# Substitutions in a minibinder against a DUF721 domain-containing protein

The target was a DUF721 domain-containing protein from the Patescibacteria group.

Target sequence: MEELKTYLARYKNLKAPHASTIKLLIQTVNDECGITLIEKNVSIRQGGVVLSCHPTVRSELLQNSTHIISLLHKKYNVRISFIR

Starting binder sequence: SIARRLRRIVDRFRRLFREMRRRSPRYRRREYRRLRRDLRPLARRNPHAADLLEAFENFRGAFSRRRPRASPFRSLYRYMLTVLAAIEREDRS

Backbone model:
């Protein structure tokens, strides 16, 4: 039983290394800015977030990027160096 | 004309933006749905209006917040004015 729990934890970590970070970002952006993103709008590269969305939406997110990064760290201990 | 219809949508959004803190989230959600409904026929006929509809839908959560923030409304309003100007230029050419 303990071995199964350990195996499931490892399997979970290997399966989607950035999936939880992307979902937490999408949730945080929606809660703080009222902006609706989907997973294809967000990529994780070199410790940062790269946005692929409407330019007006991207501009609004960039204006709030420091705040969003701070919240991800404070609430979820997620470390993002930049949003671009 | 597309320009005339879009100008009415922009005017209604400007009123909503001016009143946003005095109005409930329920009121703002209702106004969002109304504005989106009116924008859809224009989006079918004009690519600038289609791009505006996409941005409008991405900002839908801004209308629902208990404590609304001005920044997303200002960003959307500025973009609406840009789109309106582009469509007005097309109508004159």
């Amino acid at each position: 039983m303990e071995e199964l729990k350990t195996y499931l934890a490892r399997y979970k970590n290997l399966k989607a290394p950035h999936a939880s970070t992307i979902k937490l970002l999408i949730q945080t952006v929606n809660d703080e800015c009222g902006i609706t993103l989907i997973e294809k709008n967000v990529s994780i590269r070199q410790g940062g977030v790269v946005l692929s969305c409407h330019p007006t939406v991207r501009s609004e997110l960039l204006q709030n990027s420091t705040h969003i990064i701070s919240l991800l760290h404070k609430k979820y201990n997620v470390r993002i160096s930049f949003i671009r | 004309s597309i320009a005339r219809r879009l100008r009415r949508i922009v005017d209604r959004f400007r009123r909503l933006f001016r009143e946003m803190r005095r109005r409930s989230p329920r009121y703002r959600r209702r106004e969002y749905r109304r504005l989106r409904r009116d924008l859809r026929p224009l989006a079918r006929r004009n690519p600038h209006a289609a791009d505006l509809l996409e941005a409008f839908e991405n900002f839908r959560g801004a209308f629902s917040r208990r404590r609304p923030r001005a920044s997303p409304f200002r960003s959307l309003y500025r973009y609406m004015l840009t789109v309106l100007a582009a469509i007005e230029r097309e109508d004159r050419s």

All structures and effects on binding described here were computed, not measured, and reflect how a structure prediction model judged the interface.

## Mutant 1: A62L

Ala62, in the binder's third helix, formed a backbone-to-backbone hydrogen bond with Gly34 in a target loop. Replacing it with leucine was predicted to be harmful. The model could not place the mutant on the target with confidence. Leucine keeps the backbone groups needed for that bond, so the original contact did not explain the loss.

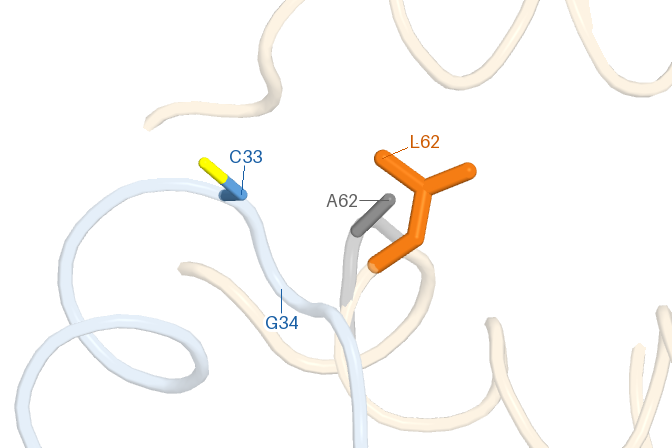
A62L beside target Cys33 and Gly34, with the old side chain in gray, the new one in orange and the target's residues in blue. The close-ups each come from a single predicted structure, whose polar contacts are dashed; the discussion ignores those that don't recur across predictions.

## Mutant 2: A62E

Here the same alanine, bonded through its backbone to target Gly34, became glutamate. The mutant scored below the parent sequence and had no dependable binding pose. A negative charge may have been unwelcome near a stretch of the target that already carried Asp31 and Glu32.

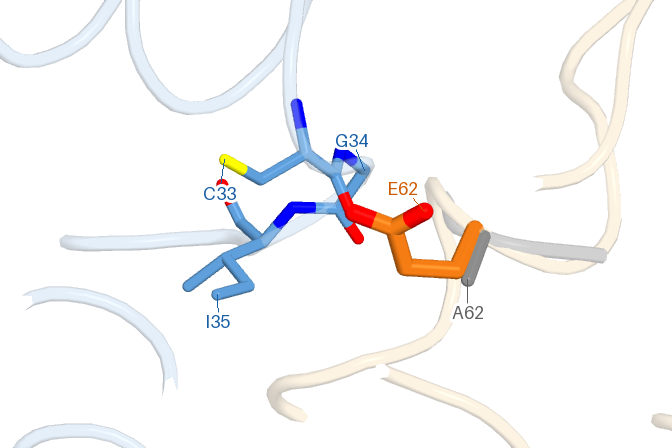
A62E laid onto the parent's pose, near target Cys33, Gly34 and Ile35.

## Mutant 3: D51H and F59I

Both substitutions fell in helix 3, where Asp51 made a backbone hydrogen bond to target His54 and Phe59 lay against target Ile35, Thr56, Val57 and Glu60. The pair gave a predicted loss, and its placement was uncertain. Isoleucine is smaller than phenylalanine and may have covered that patch poorly, but its effect could not be separated from that of the histidine.

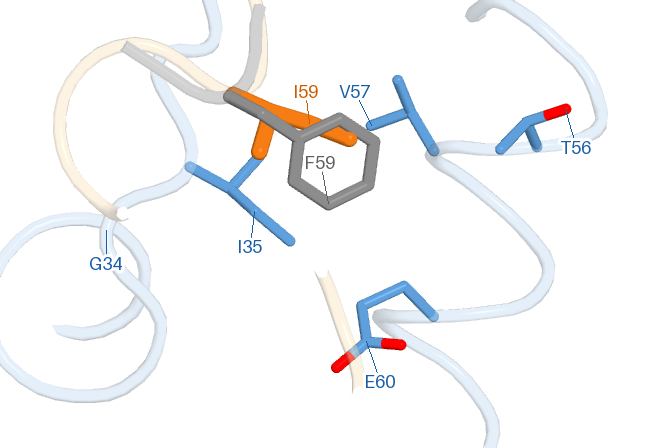
F59I with target Gly34, Ile35, Thr56, Val57 and Glu60.

## Mutant 4: P72R

Pro72, in binder helix 4, rested against target Glu60. Arginine in its place was predicted to be harmful. Although it offered a charge complementary to the glutamate, no reliable complex emerged. Proline restricts the backbone and suits the first turn of a helix, so its rigidity may have been worth more than a possible salt bridge.

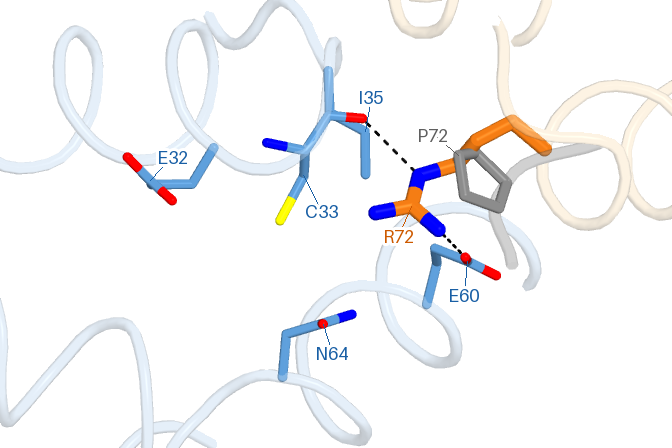
P72R with target Glu32, Cys33, Ile35, Glu60 and Asn64.

## Mutant 5: R69Y

From a binder loop, Arg69 hydrogen-bonded to the backbone of target Glu32. The tyrosine mutant scored below the parent sequence, and the model was unsure where it sat. Tyrosine lacks arginine's flexible reach and positive charge, either of which may have been useful beside this acidic end of a target helix.

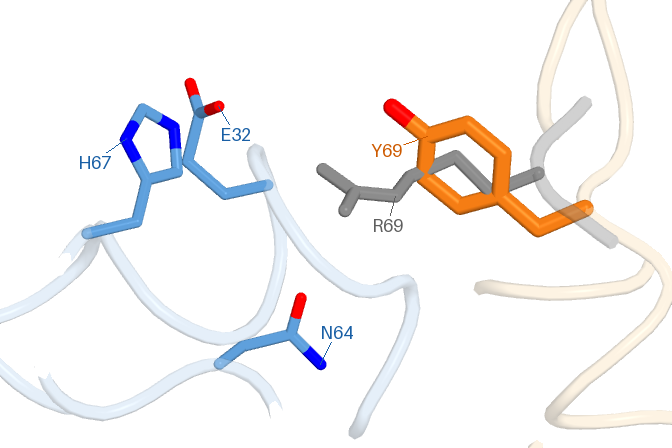
R69Y with target Glu32, Asn64 and His67.

## Mutant 6: F59D

This substitution exchanged the binder's Phe59 ring, which contacted target Ile35, Thr56, Val57 and Glu60, for aspartate. The result was a predicted loss, with no trustworthy pose. A short, charged side chain probably could not replace the nonpolar contact, and it would also have brought a like charge close to Glu60.

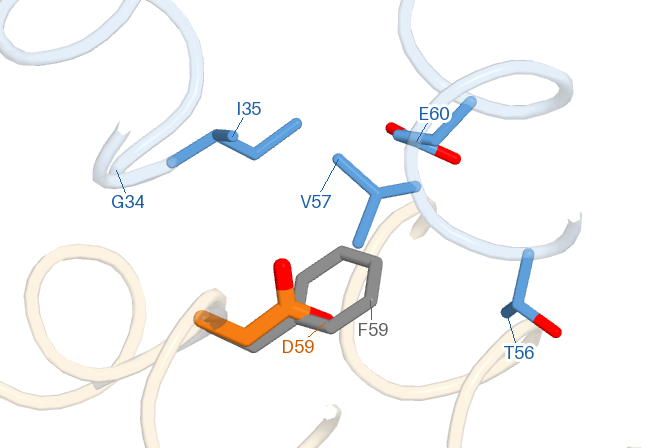
F59D laid onto the parent's pose, among target Gly34, Ile35, Thr56, Val57 and Glu60.

## Mutant 7: N58I

Asn58, in helix 3, touched target Val57 and shared a backbone-to-backbone hydrogen bond with target Thr36. Changing it to isoleucine was predicted to be harmful, and the mutant could not be positioned reliably. Isoleucine branches right next to the backbone, which may have disturbed the helix or its close approach to the target loop.

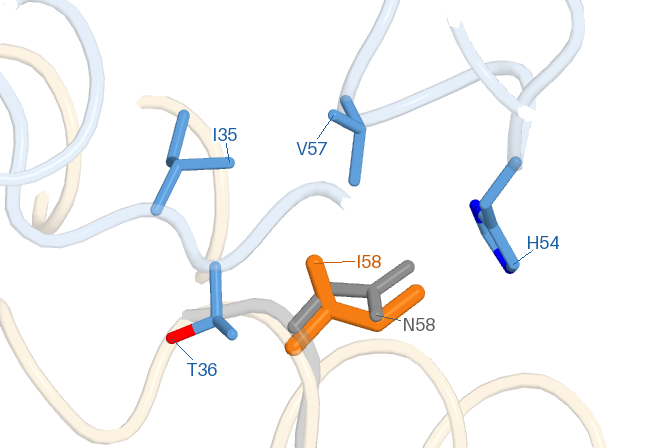
N58I with target Ile35, Thr36, His54 and Val57.

## Mutant 8: F59M and R69W

Methionine replaced binder Phe59 on the target patch around Ile35 and Val57, while tryptophan replaced Arg69, which had bonded to the backbone of target Glu32. Together they scored below the parent sequence and left the binding mode unresolved. Losing the ring, losing the charge, or both could have been responsible.

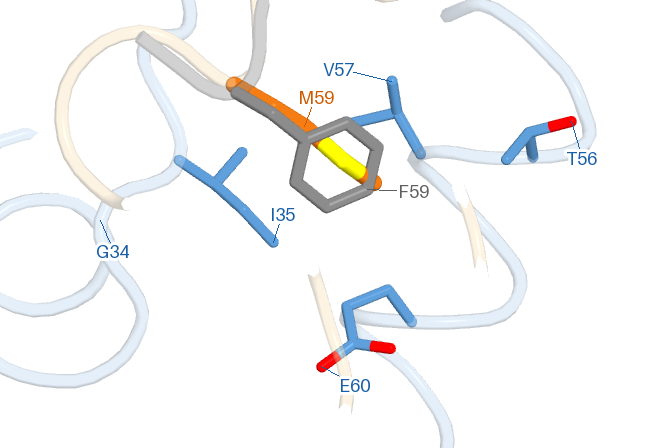
F59M with target Gly34, Ile35, Thr56, Val57 and Glu60.

## Mutant 9: F59L

Binder Phe59 was next changed to leucine alone, opposite target Ile35, Thr56, Val57 and Glu60. Even this conservative substitution brought a predicted loss and an uncertain pose. Because leucine is also nonpolar, the result suggested that the size or flat shape of the ring mattered as well as its hydrophobicity.

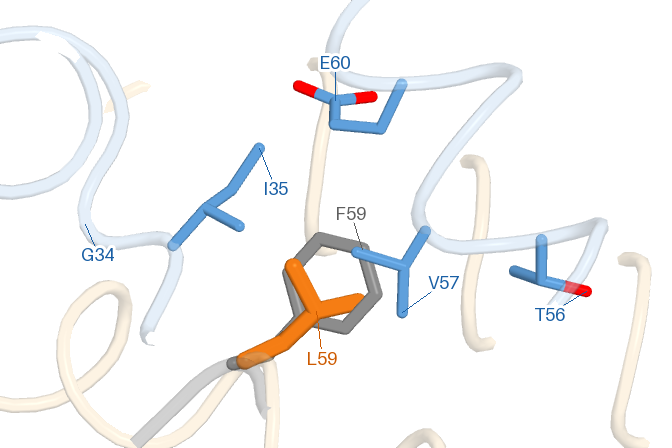
F59L with target Gly34, Ile35, Thr56, Val57 and Glu60.

## Mutant 10: A62T and P72N

Binder Ala62, the backbone partner of target Gly34, became threonine, and Pro72, which leaned on target Glu60, became asparagine. The combination was predicted to be harmful, and no convincing complex was obtained. Threonine favors helices less than alanine, and asparagine is more flexible than proline, so either could have unsettled the local backbone.

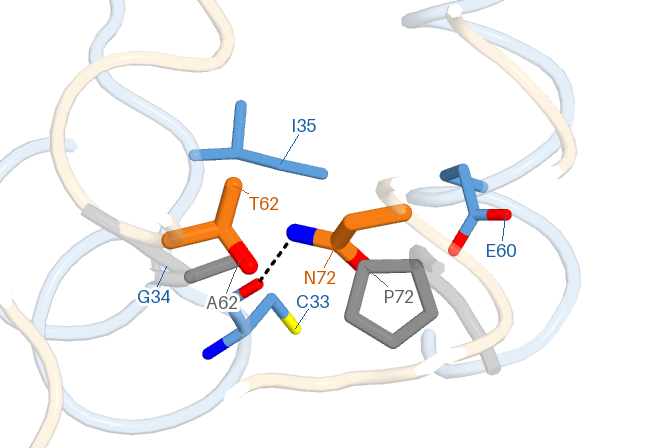
P72N and A62T with target Cys33, Gly34, Ile35 and Glu60.

## Mutant 11: D51L and F59I

Leucine took the place of binder Asp51, which had a backbone hydrogen bond to target His54, and isoleucine replaced Phe59 against target Ile35, Thr56, Val57 and Glu60. This mutant scored below the parent sequence, again without a dependable placement. Sharing F59I with mutant 3 made the missing ring a plausible cause, although both mutants had also lost Asp51.

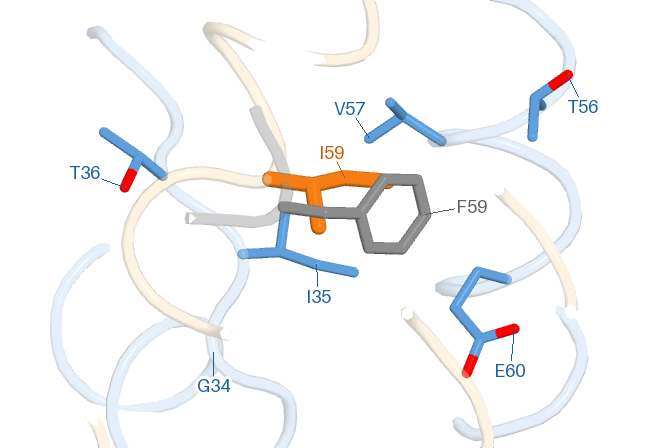
F59I with target Gly34, Ile35, Thr36, Thr56, Val57 and Glu60.

## Mutant 12: A55L and R65L

Ala55, in binder helix 3, touched target His54, and Arg65, in the following loop, hydrogen-bonded to the backbones of target Asp31 and Glu32. Changing both to leucine produced a large predicted gain, and this mutant became the parent sequence.

Leu55 reached target Thr56 as well as His54, whereas Leu65 only grazed the target from Asp31 to Gly34. Elsewhere, binder Asp51 traded its backbone hydrogen bond to His54 for one through the side chains, and binder Tyr79 lost its bond to that histidine. Binder Asn58 gained a further bond to the backbone of Thr36, and binder Ser71 gained one to Gln63. Fuller nonpolar packing may have seated the binder better, but neither leucine was tested alone on the starting sequence.

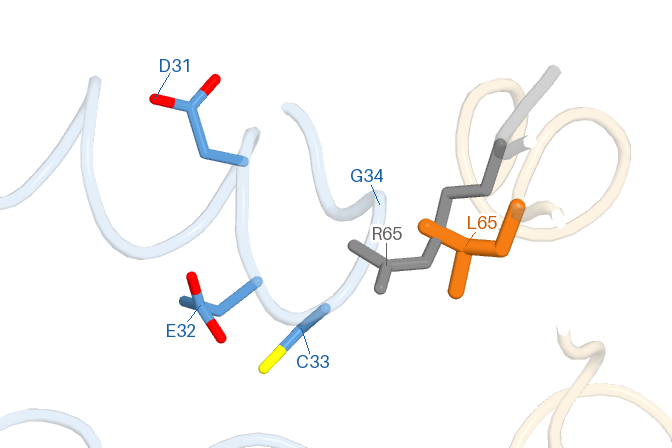
R65L with target Asp31, Glu32, Cys33 and Gly34.

## Mutant 13: L55S

The binder's new Leu55, lying against target His54 and Thr56, was changed to serine. This was predicted to be harmful. Ser55 still touched His54 and made a hydrogen bond to Thr56, but binder Asn58 lost its extra bond to the Thr36 backbone. Nonpolar bulk seemed to serve this site better than a small polar group, perhaps because a hydrogen bond here merely replaces one to water.

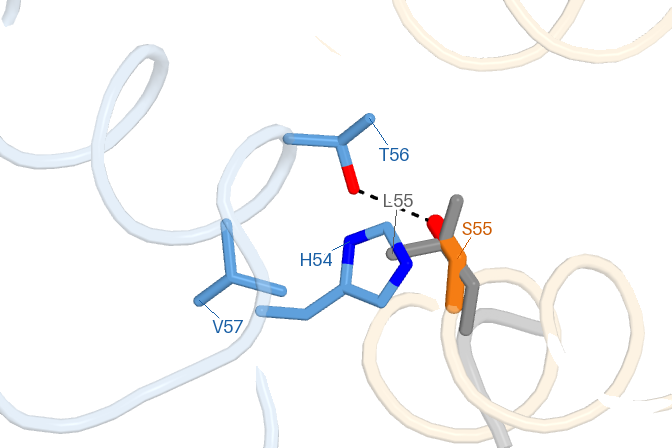
L55S with target His54, Thr56 and Val57.

## Mutant 14: F59E

In the new parent sequence, binder Phe59 still covered target Ile35, Thr56, Val57 and Glu60. Glutamate at this position caused a large predicted loss, and the model no longer settled on a credible pose. As with aspartate, the likely problem was the removal of the ring combined with a negative charge against nonpolar residues and Glu60.

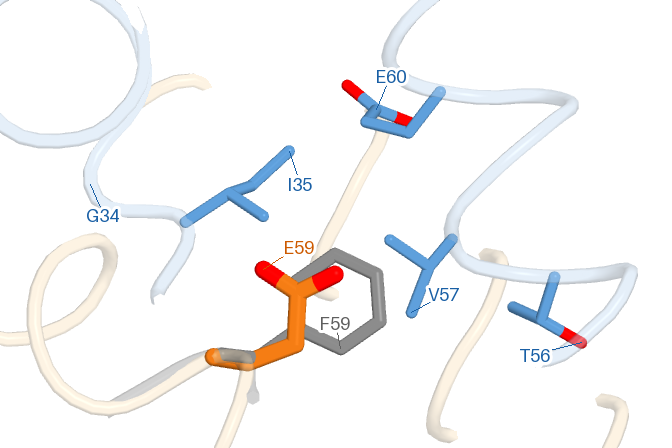
F59E laid onto the parent's pose, among target Gly34, Ile35, Thr56, Val57 and Glu60.

## Mutant 15: S75N and Y79F

These substitutions lay in binder helix 4, where Ser75 lightly brushed target Thr56 and Glu60, and Tyr79 rested on target His54. The mutant scored below the parent sequence. Asn75 formed a hydrogen bond to Glu60 and Phe79 stayed against His54, but the bonds from binder Arg69 to the Glu32 backbone and from binder Ser71 to Gln63 disappeared. A small shift of the helix may have cost more than the new bond provided, though it could not be assigned to either substitution.

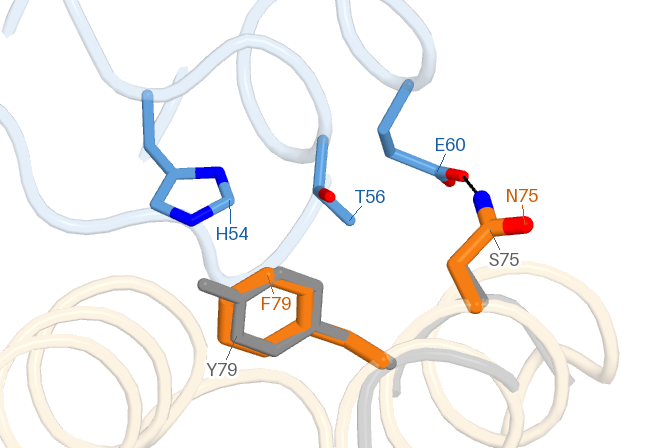
S75N and Y79F with target His54, Thr56 and Glu60.

## Mutant 16: N58M

Binder Asn58 contacted target Val57 and bonded to the backbone of target Thr36 through both its own backbone and its side chain. Methionine here was predicted to be helpful, and it joined Leu55 and Leu65 in the parent sequence.

Met58 kept the backbone-to-backbone bond and the contact with Val57, so the side-chain hydrogen bond appeared dispensable. An unbranched, nonpolar side chain may have fitted against the valine while also favoring the helix. Isoleucine had scored poorly at this position, which could reflect its branching or the different parent in which it was tested.

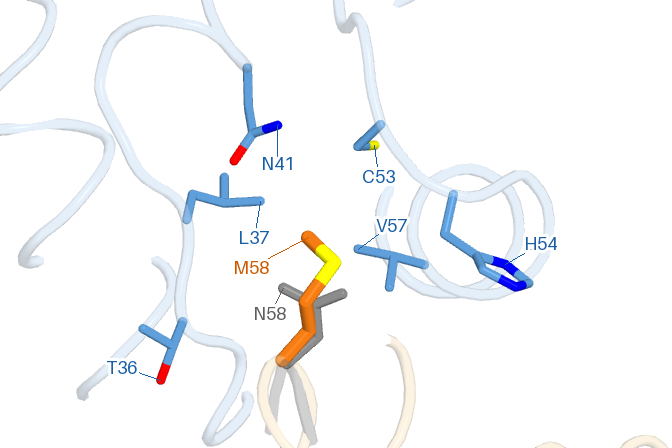
N58M with target Thr36, Leu37, Asn41, Cys53, His54 and Val57.

## Mutant 17: S75T

In this parent sequence, binder Ser75 hydrogen-bonded to target Glu60. Threonine, which adds only a methyl group, gave a predicted loss. The bond to Glu60 survived, but binder Phe59 lost its contact with target Thr56. The added branch may have nudged the neighboring packing out of place.

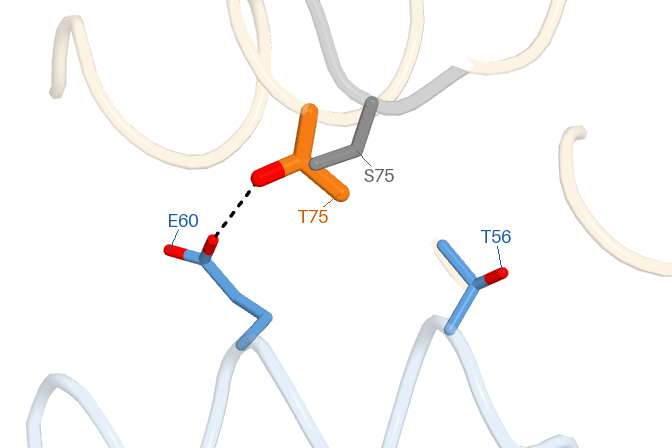
S75T with target Thr56 and Glu60.

## Mutant 18: E57L

Glu57, in binder helix 3, made only a glancing contact with target Thr36. Leucine was predicted to be harmless, scoring about level with the parent sequence, and was not carried forward. Its contact with Thr36 was just as marginal, and a hydrogen bond from binder Arg69 to target Asn64 vanished without evident cost. The position probably lay too far toward the edge for added hydrophobicity to count.

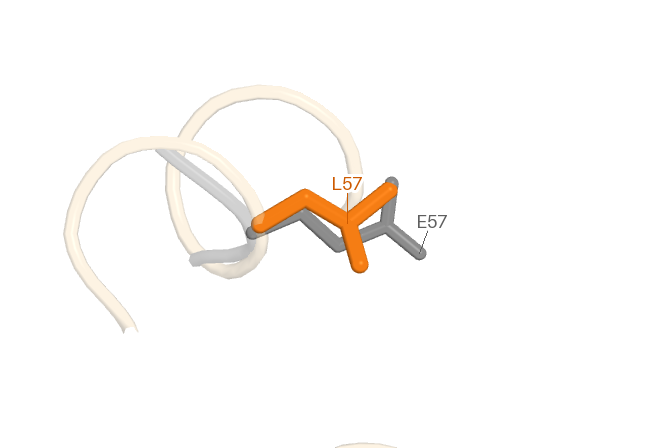
E57L, with no target residue near enough to be drawn.

## Mutant 19: A62L

Binder Ala62, still bonded backbone to backbone with target Gly34, was again changed to leucine, now in a sequence carrying Leu55, Met58 and Leu65. The mutant scored above the parent sequence, and the substitution was kept.

Leu62 preserved the bond to Gly34, and binder Leu65 now sat against target Cys33. The added bulk may have supported Leu65 in that position. Since the same substitution had given a predicted loss in mutant 1, its value evidently depended on the rest of the binder, possibly on having leucine rather than arginine at position 65.

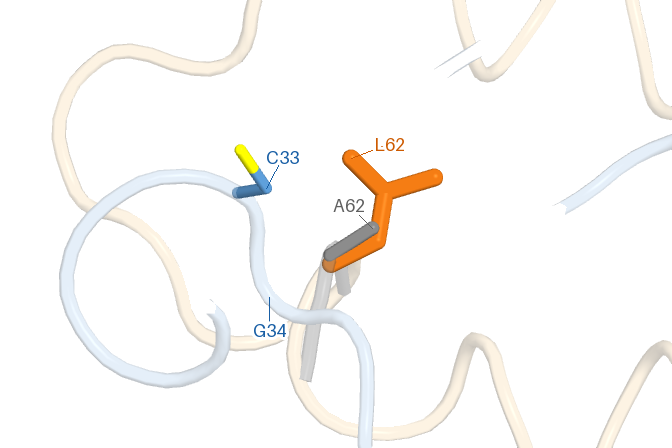
A62L with target Cys33 and Gly34.

## The resulting design

The best design overall was mutant 19, carrying A55L, N58M, A62L and R65L. It scored far above the starting sequence, and its interface was predicted with confidence.

Final binder sequence: SIARRLRRIVDRFRRLFREMRRRSPRYRRREYRRLRRDLRPLARRNPHAADLLELFEMFRGLFSLRRPRASPFRSLYRYMLTVLAAIEREDRS

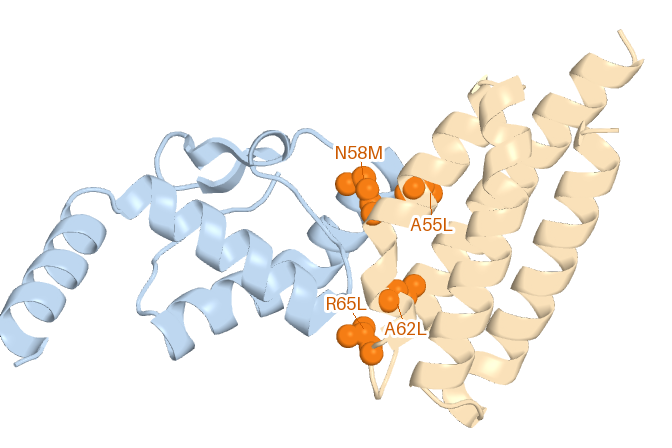
The whole final complex, with the target in pale blue, the binder in pale orange and the side chains that differ from the start as orange spheres.

## What the predictions favored for this target

The predictions favored a binder that joined backbone hydrogen bonds with nonpolar packing. In the final model, binder Met58 paired with the backbone of target Thr36, and binder Gly61 and Leu62 paired with that of target Gly34. Binder Phe59 covered target Ile35, Thr56 and Val57, and every mutant lacking that ring scored below its parent. Around it, the favored side chains were leucine at 55 against target His54 and Thr56, methionine at 58 against Val57, and leucine at 65 against Cys33 and Gly34. Leucine at 62 was predicted to help only once those other substitutions were present.

The target's polar side chains were met by residues retained from the start. Binder Asp51 hydrogen-bonded to His54, with Tyr79 alongside. Binder Ser71 and Ser75 bonded to Glu60, with Ser71 also reaching Gln63, while Pro72 lay against the glutamate. These positions appeared to suit their original side chains, although Ser71 was never varied and Asp51 and Tyr79 were changed only in pairs.

The predictions argued most strongly against an acidic residue at binder position 59. They also disfavored smaller nonpolar residues there, serine at 55, threonine at 75 and, in the starting sequence, isoleucine at 58, glutamate at 62, tyrosine at 69 and arginine at 72. Leucine at the peripheral position 57 brought no predicted gain, and a new hydrogen bond did not by itself make a mutant score better.